# Shaping a minibinder against a Corynebacterium DUF222 protein

The starting design is a helical minibinder of 70 residues, set mainly by its third and fourth helices against a DUF222 domain-containing protein from Corynebacterium. All structures and binding outcomes here are computed predictions rather than measurements.

Target sequence: MNTLNSSPFSPLFATRPAATPAVHDLDGFNTAPADQLTTLLTFMTACQELARTIVVGRPYLRTGDVFTAASRSLRTLPTPLIKGIVDVHRPVDRVPLIEDAASAGTLTEEQVSDLREAALGYAAVQGHLYIADPAVWGSAEAVAMIPETAPDAARPVTEVYGQMLADVEARTVLPPAKAWEITVDHLEESNRLKLVTLLGTGD

Starting binder sequence: MTGKEFVAFLNDNRSKMSDDELKEEFRDYAREEKGKELSGEEALDFLLEFAKENRIEPSLFFRLYVILQR

Binder helix 3 runs from the target loop around Thr20 to the target helix bearing Thr39 and Phe43. Helix 4 lays Phe61, Phe62 and Tyr65 across a nonpolar surface that includes target Leu40, Phe43, Met44 and Leu198. To one side, helix 1 approaches the target's charged Arg90, Asp100 and Glu141.

## Helix 4 and the charged flank

What is the expected binding outcome of F62E? Probably much weaker binding. In helix 4, Phe62 rests against target Met44, Lys194 and Thr197, whereas the glutamate variant cannot be placed reliably on the target. The likely problem is a charge where nonpolar packing is needed, even with a lysine nearby.

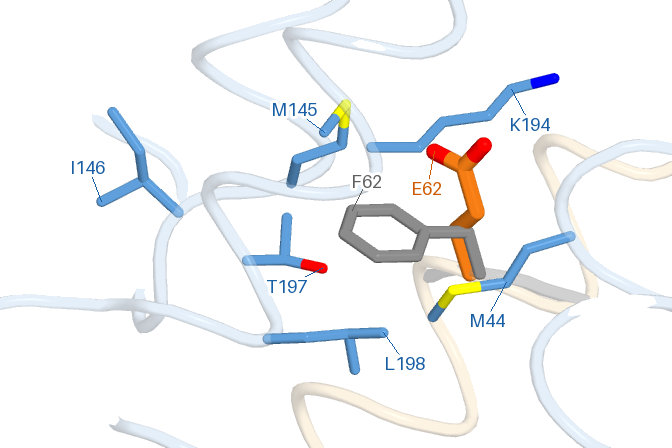
F62E, with the old side chain in gray, the new one in orange, and target residues including Met44, Lys194 and Thr197 in blue. These views use one predicted model apiece and draw its polar contacts as dashes; the discussion ignores those that don't recur across predictions.

Compared with the working design, does S59L improve predicted binding? No, it is on a par, and serine stays. Ser59, early in helix 4, only grazes target Glu141. Leucine lies against both Glu141 and Ala142 of the target, but extra nonpolar contact seems to earn little in this partly charged spot.

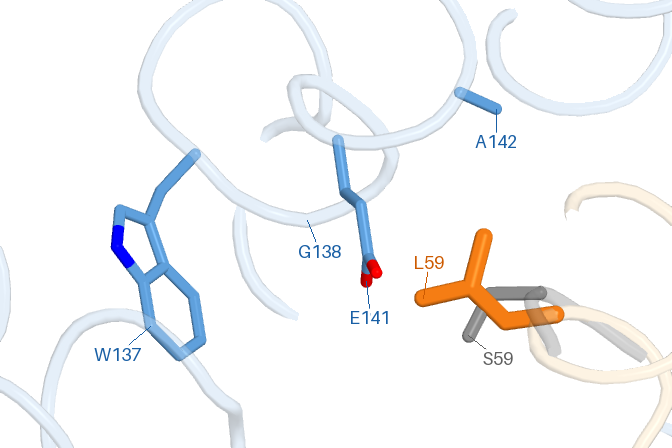
S59L beside target Trp137, Glu141 and Ala142.

Does P58I cost anything in predicted binding? Yes, it weakens. Pro58 sits at the start of helix 4 against target Val88, and with isoleucine no dependable binding arrangement emerges. Proline's compact ring restrains the backbone and may set up this end of the helix in a way isoleucine cannot.

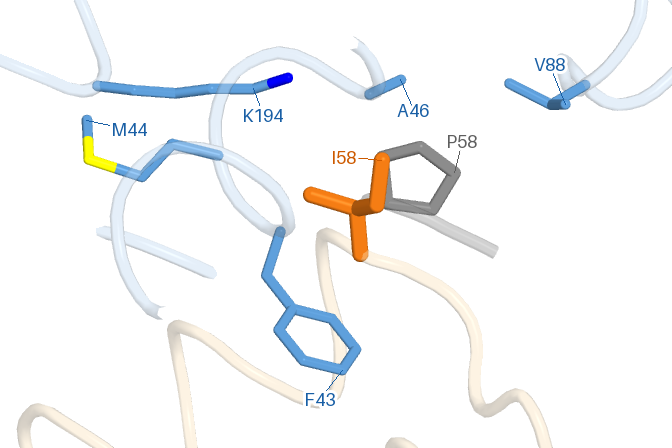
P58I near target Phe43, Ala46 and Val88.

Can the Q69H variant out-bind the working design? No, it is predicted to fall short. At the far end of helix 4, Gln69 touches target Ala22 and His24 and hydrogen-bonds to the backbone of target Val23. Histidine keeps the packing but loses the bond, perhaps because its ring is harder to aim than a flexible amide.

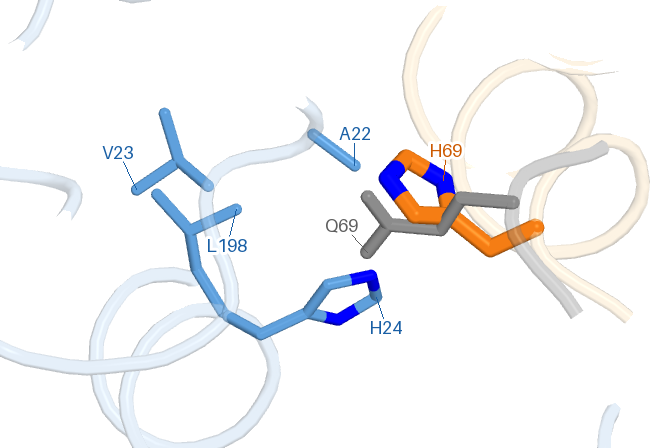
Q69H with target Ala22, Val23 and His24.

Does R14H raise, lower or preserve modelled binding? It lowers it. Arg14, in helix 1, forms a salt bridge with target Glu141 despite lying near the like charge of target Arg90. The variant has no well-defined placement. Histidine is shorter and mostly neutral, so lost reach or lost charge could be responsible.

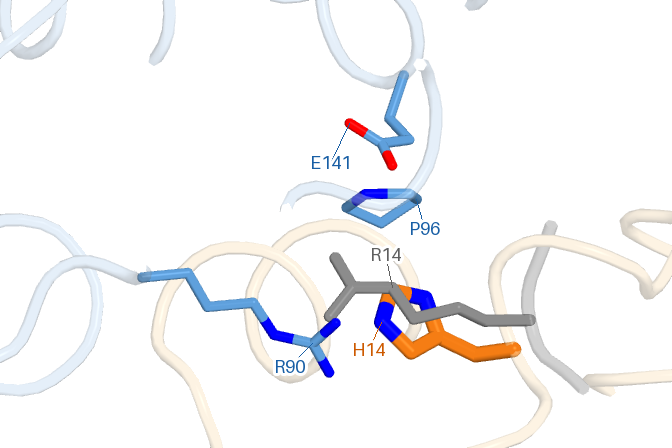
R14H among target Arg90, Pro96 and Glu141.

## Helices 3 and 4 across the central face

Will D45R let the binder engage the target more strongly? No, it is expected to bind about as strongly, and aspartate stays. Asp45, in helix 3, hydrogen-bonds to the backbone and side chain of target Thr20. Arginine instead bonds to the backbone of target Ala18 and leans on target Pro21, apparently an even trade along the same loop.

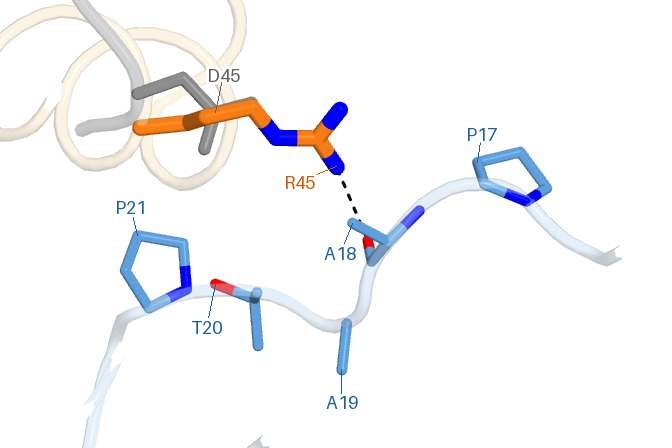
D45R alongside target Ala18, Thr20 and Pro21.

What is F61V expected to do to binding? Probably little, so phenylalanine remains. Phe61, in helix 4, covers target Leu40 and Phe43, while valine reaches only the latter. Other contacts rearrange: binder Leu48 and Pro58 meet target Phe43, and binder Glu57 gains a salt bridge to target Arg90, while packing on target Val88 and Thr197 is lost. The gains may offset the losses.

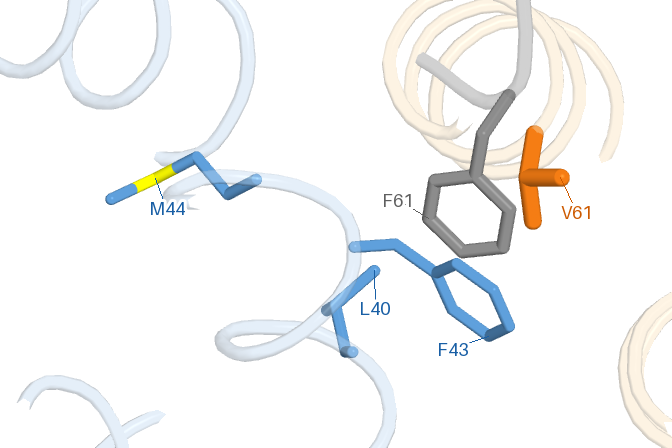
F61V facing target Leu40, Phe43 and Met44.

Is L48K predicted to bind better than the working design? No, it declines sharply. Leu48, in helix 3, nestles against target Thr20 and Thr39, and the lysine variant finds no convincing fit. With target Leu40 and Phe43 close by, the site is probably too sheltered and greasy for a charged tip.

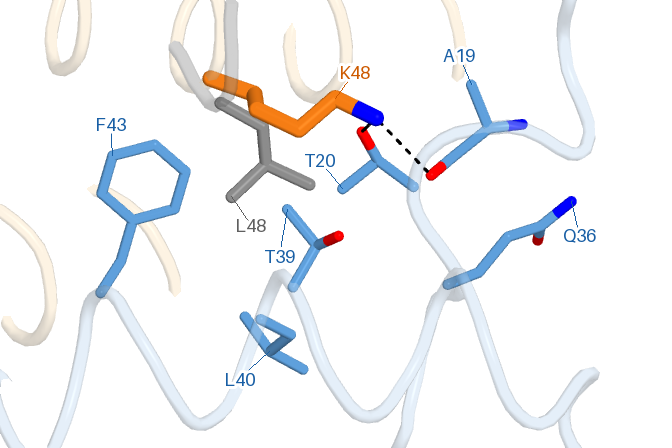
L48K near target Thr20, Thr39, Leu40 and Phe43.

Does S59R carry a cost in computed binding? Yes, a large one. Serine's glancing contact with target Glu141 gives way to a complex with no reliable arrangement. Although arginine might seem a partner for that glutamate, its length may crowd the site, or its charge may be unwelcome near target Lys194.

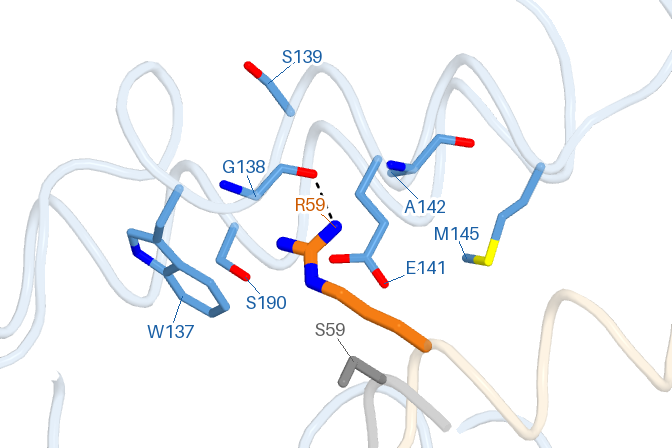
S59R with target Ser139, Glu141, Met145 and Ser190.

Can L48M out-bind the working design? Yes, it is predicted to, and the mutation is carried forward. Methionine keeps leucine's contacts with target Thr20 and Thr39 and extends to target Leu40 and Phe43. Binder Pro58 also picks up target Ala46. A longer, flexible side chain that is still nonpolar seems to fill this hollow more completely.

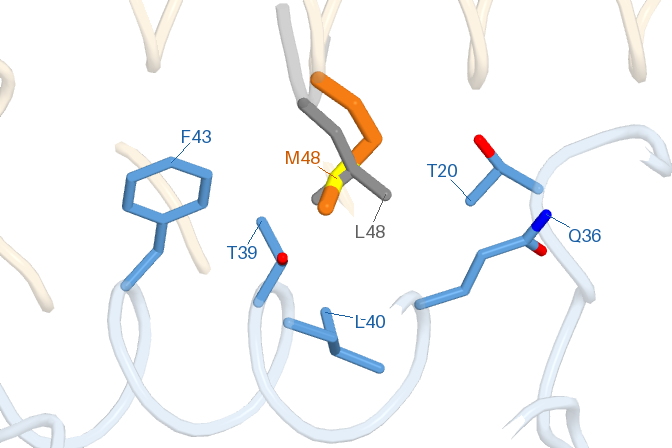
L48M amid target Thr20, Thr39, Leu40 and Phe43.

Does D45Q raise, lower or preserve predicted binding? It lowers it relative to the working design, which now has Met48. Glutamine touches target Ala18 and Thr20 and still bonds to the threonine side chain, but loses aspartate's bond to the backbone. Binder Arg14 also loses packing against target Glu141. A hold on the loop's backbone may be what counts, since aspartate and arginine both provide one.

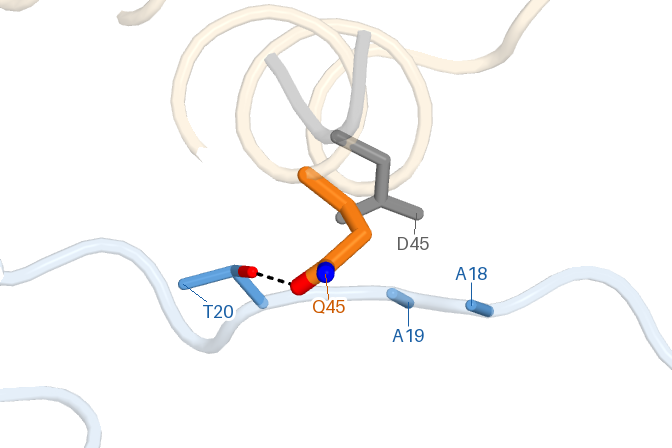
D45Q beside target Ala18, Ala19 and Thr20.

Will M48Q make the binder engage more strongly? No, less strongly in the prediction. Glutamine hydrogen-bonds to target Thr20 and touches target Thr39, but gives up target Leu40 and Phe43. Binder contacts with target Ala19 and Ala46 also lapse. Since glutamine is close to methionine in size, the result suggests that nonpolar character matters more here than an added hydrogen bond.

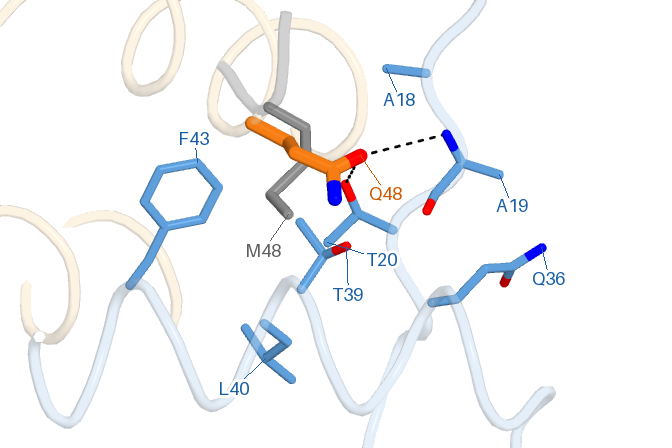
M48Q with target Thr20, Thr39, Leu40 and Phe43.

## The polar margins and the aromatic side chains

What binding outcome is expected from S59D? Probably much stronger binding, and the mutation joins the working design. Before the change, Ser59 lies against target Ala140 and Glu141. Aspartate instead forms a salt bridge with target Lys194. An acid beside a target glutamate looks unpromising, but the lysine appears to set the preference, which also fits the neutral result for leucine and the steep decline with arginine.

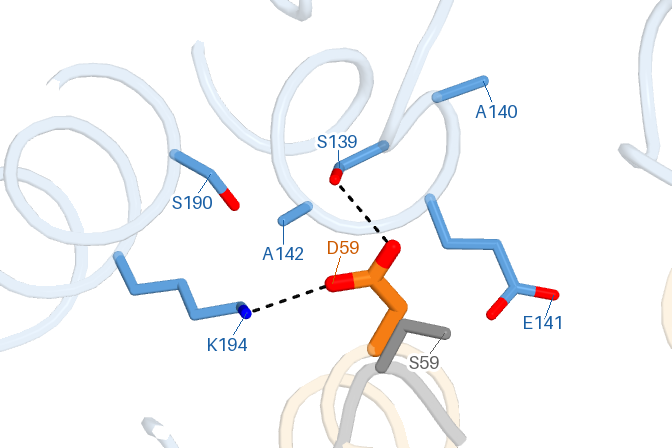
S59D among target Ala140, Glu141 and Lys194.

Against this working design, does F61L improve modelled binding? No, it declines greatly. Phe61 now spans target Leu40, Phe43 and Met44, of which leucine retains only Phe43. The binder shifts, and its Arg14 loses the salt bridge to target Glu141. Lost packing alone does not explain this, because the smaller valine is tolerated in the starting design. The ring may matter more alongside binder Met48 and Asp59, or leucine's shape may fit poorly.

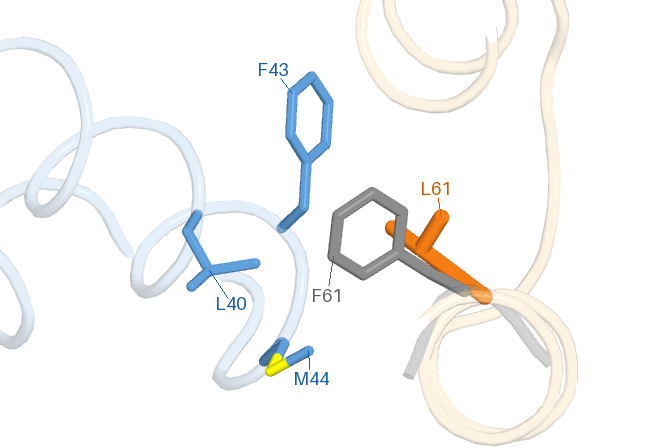
F61L opposite target Leu40, Phe43 and Met44.

Does E41Q cost any predicted binding? No, it brings a gain and is kept. Glu41, in helix 3, scarcely reaches target Ala19. Glutamine settles against that residue and hydrogen-bonds to the backbone of target Thr20. Its amide can donate a hydrogen bond, as a carboxylate cannot, which plausibly explains the gain. Meanwhile binder Arg14 moves onto target Pro96 and loses its salt bridge to target Glu141, so that bridge appears dispensable.

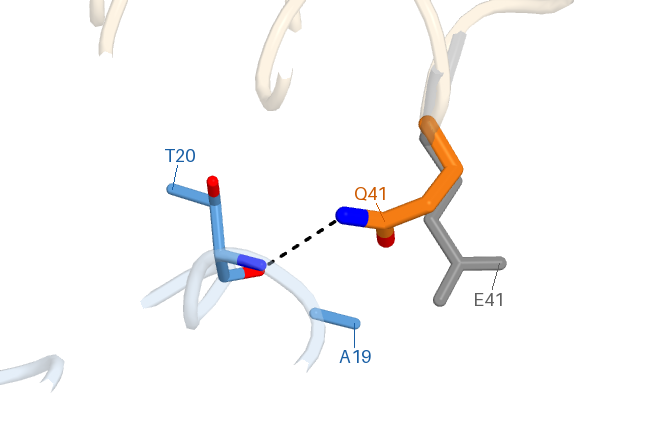
E41Q next to target Ala19 and Thr20.

Can the Y65G variant out-bind the working design? No, it is predicted to fall far short. Tyr65, in helix 4, presses against target Leu40 and Leu198 while hydrogen-bonding to the backbone of target Pro21 and Val23. Glycine makes no lasting contact, and binder Gln41 loses its bond to the loop too. Removing the side chain probably leaves a gap, and glycine may also loosen the helix.

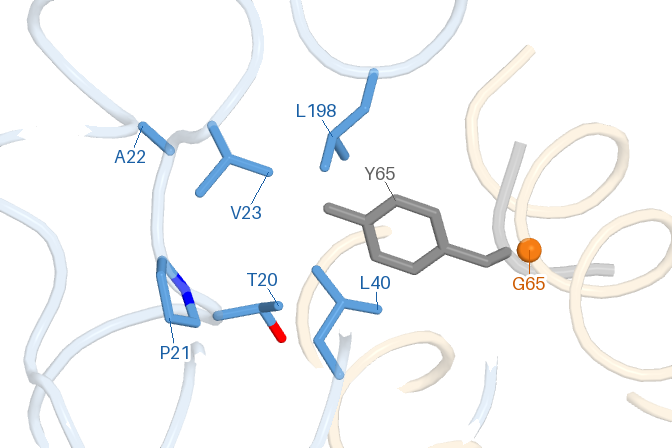
Y65G with target Pro21, Val23, Leu40 and Leu198.

Does Y65W raise, lower or preserve computed binding? It lowers it. Tryptophan keeps contact with target Leu40 and Leu198 and adds target Thr20 and Met44, but tyrosine's backbone bonds disappear, as does the one from binder Gln41. Aromatic bulk seems to do only part of the job, consistent with a smaller penalty than for glycine.

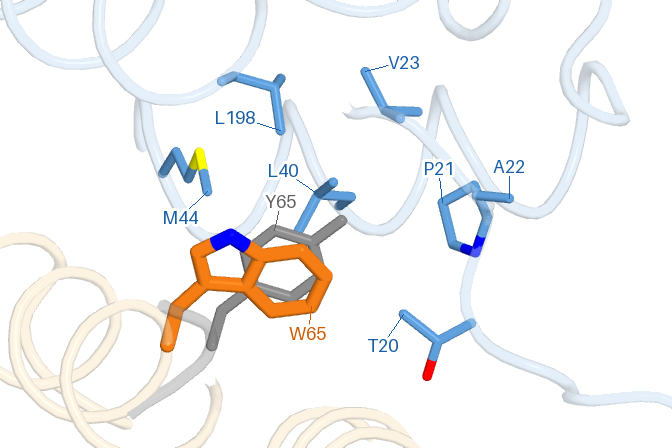
Y65W near target Thr20, Pro21, Val23, Leu40, Met44 and Leu198.

Will F62L let the binder hold the target more strongly? No, it is expected to hold about as strongly, and Phe62 stays. Leucine meets the same target residues as the ring: Met44, Lys194, Thr197 and Leu198. Some outlying contacts change, including a restored salt bridge from binder Arg14 to target Glu141. Taken with F62E, this suggests that the site needs nonpolar bulk, aromatic or otherwise.

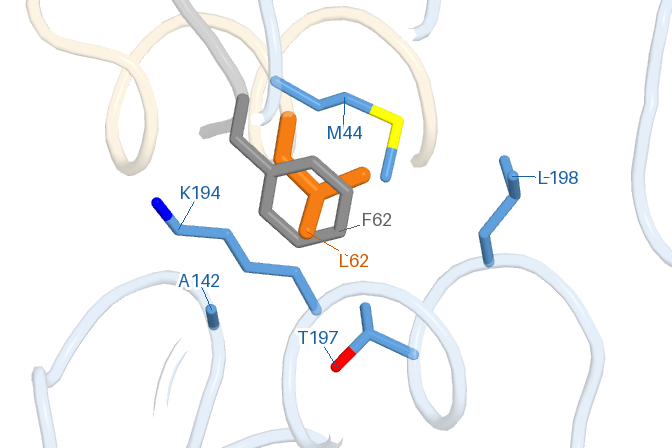
F62L among target Met44, Lys194, Thr197 and Leu198.

## The whole interface

The best design carries E41Q, L48M and S59D. It is predicted to bind far better than the starting design, and its interface is modelled with confidence.

Final binder sequence: MTGKEFVAFLNDNRSKMSDDELKEEFRDYAREEKGKELSGQEALDFLMEFAKENRIEPDLFFRLYVILQR

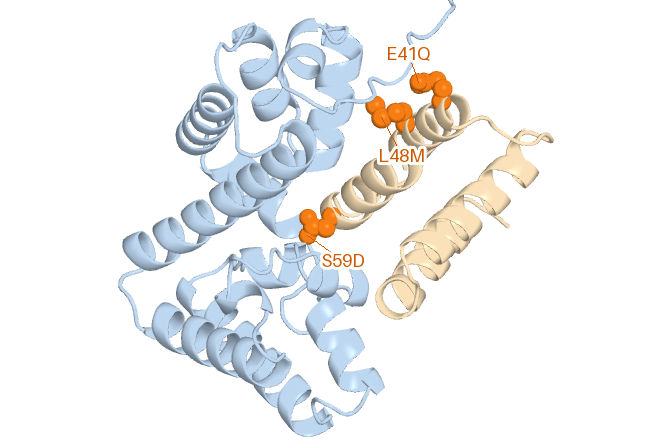
The final complex, with the target in pale blue, the binder in pale orange, and side chains that differ from the start as orange spheres.

The predictions favor a nonpolar center built from binder positions 48, 61 and 62, covering target Leu40, Phe43, Met44 and Leu198. Methionine is the best residue tried at 48, and phenylalanine or leucine serves at 62. Phenylalanine is the safest choice at 61, where valine's tolerance is seen only in the starting design.

Around that center, they favor well-placed polar groups. Binder Tyr65 combines packing with hydrogen bonds to the target backbone, while binder Gln41, Asp45 and Gln69 bond to the same target loop, between Thr20 and His24. On the other side, binder Asp59 pairs with target Lys194, and binder Pro58 and Arg14 are each preferred to the one replacement tried.

The changes they disfavor are charged or polar side chains at binder position 48, an acid at 62, arginine at 59, leucine at 61, and mutations that give up hydrogen bonds to the backbone of the target loop, even in exchange for more packing.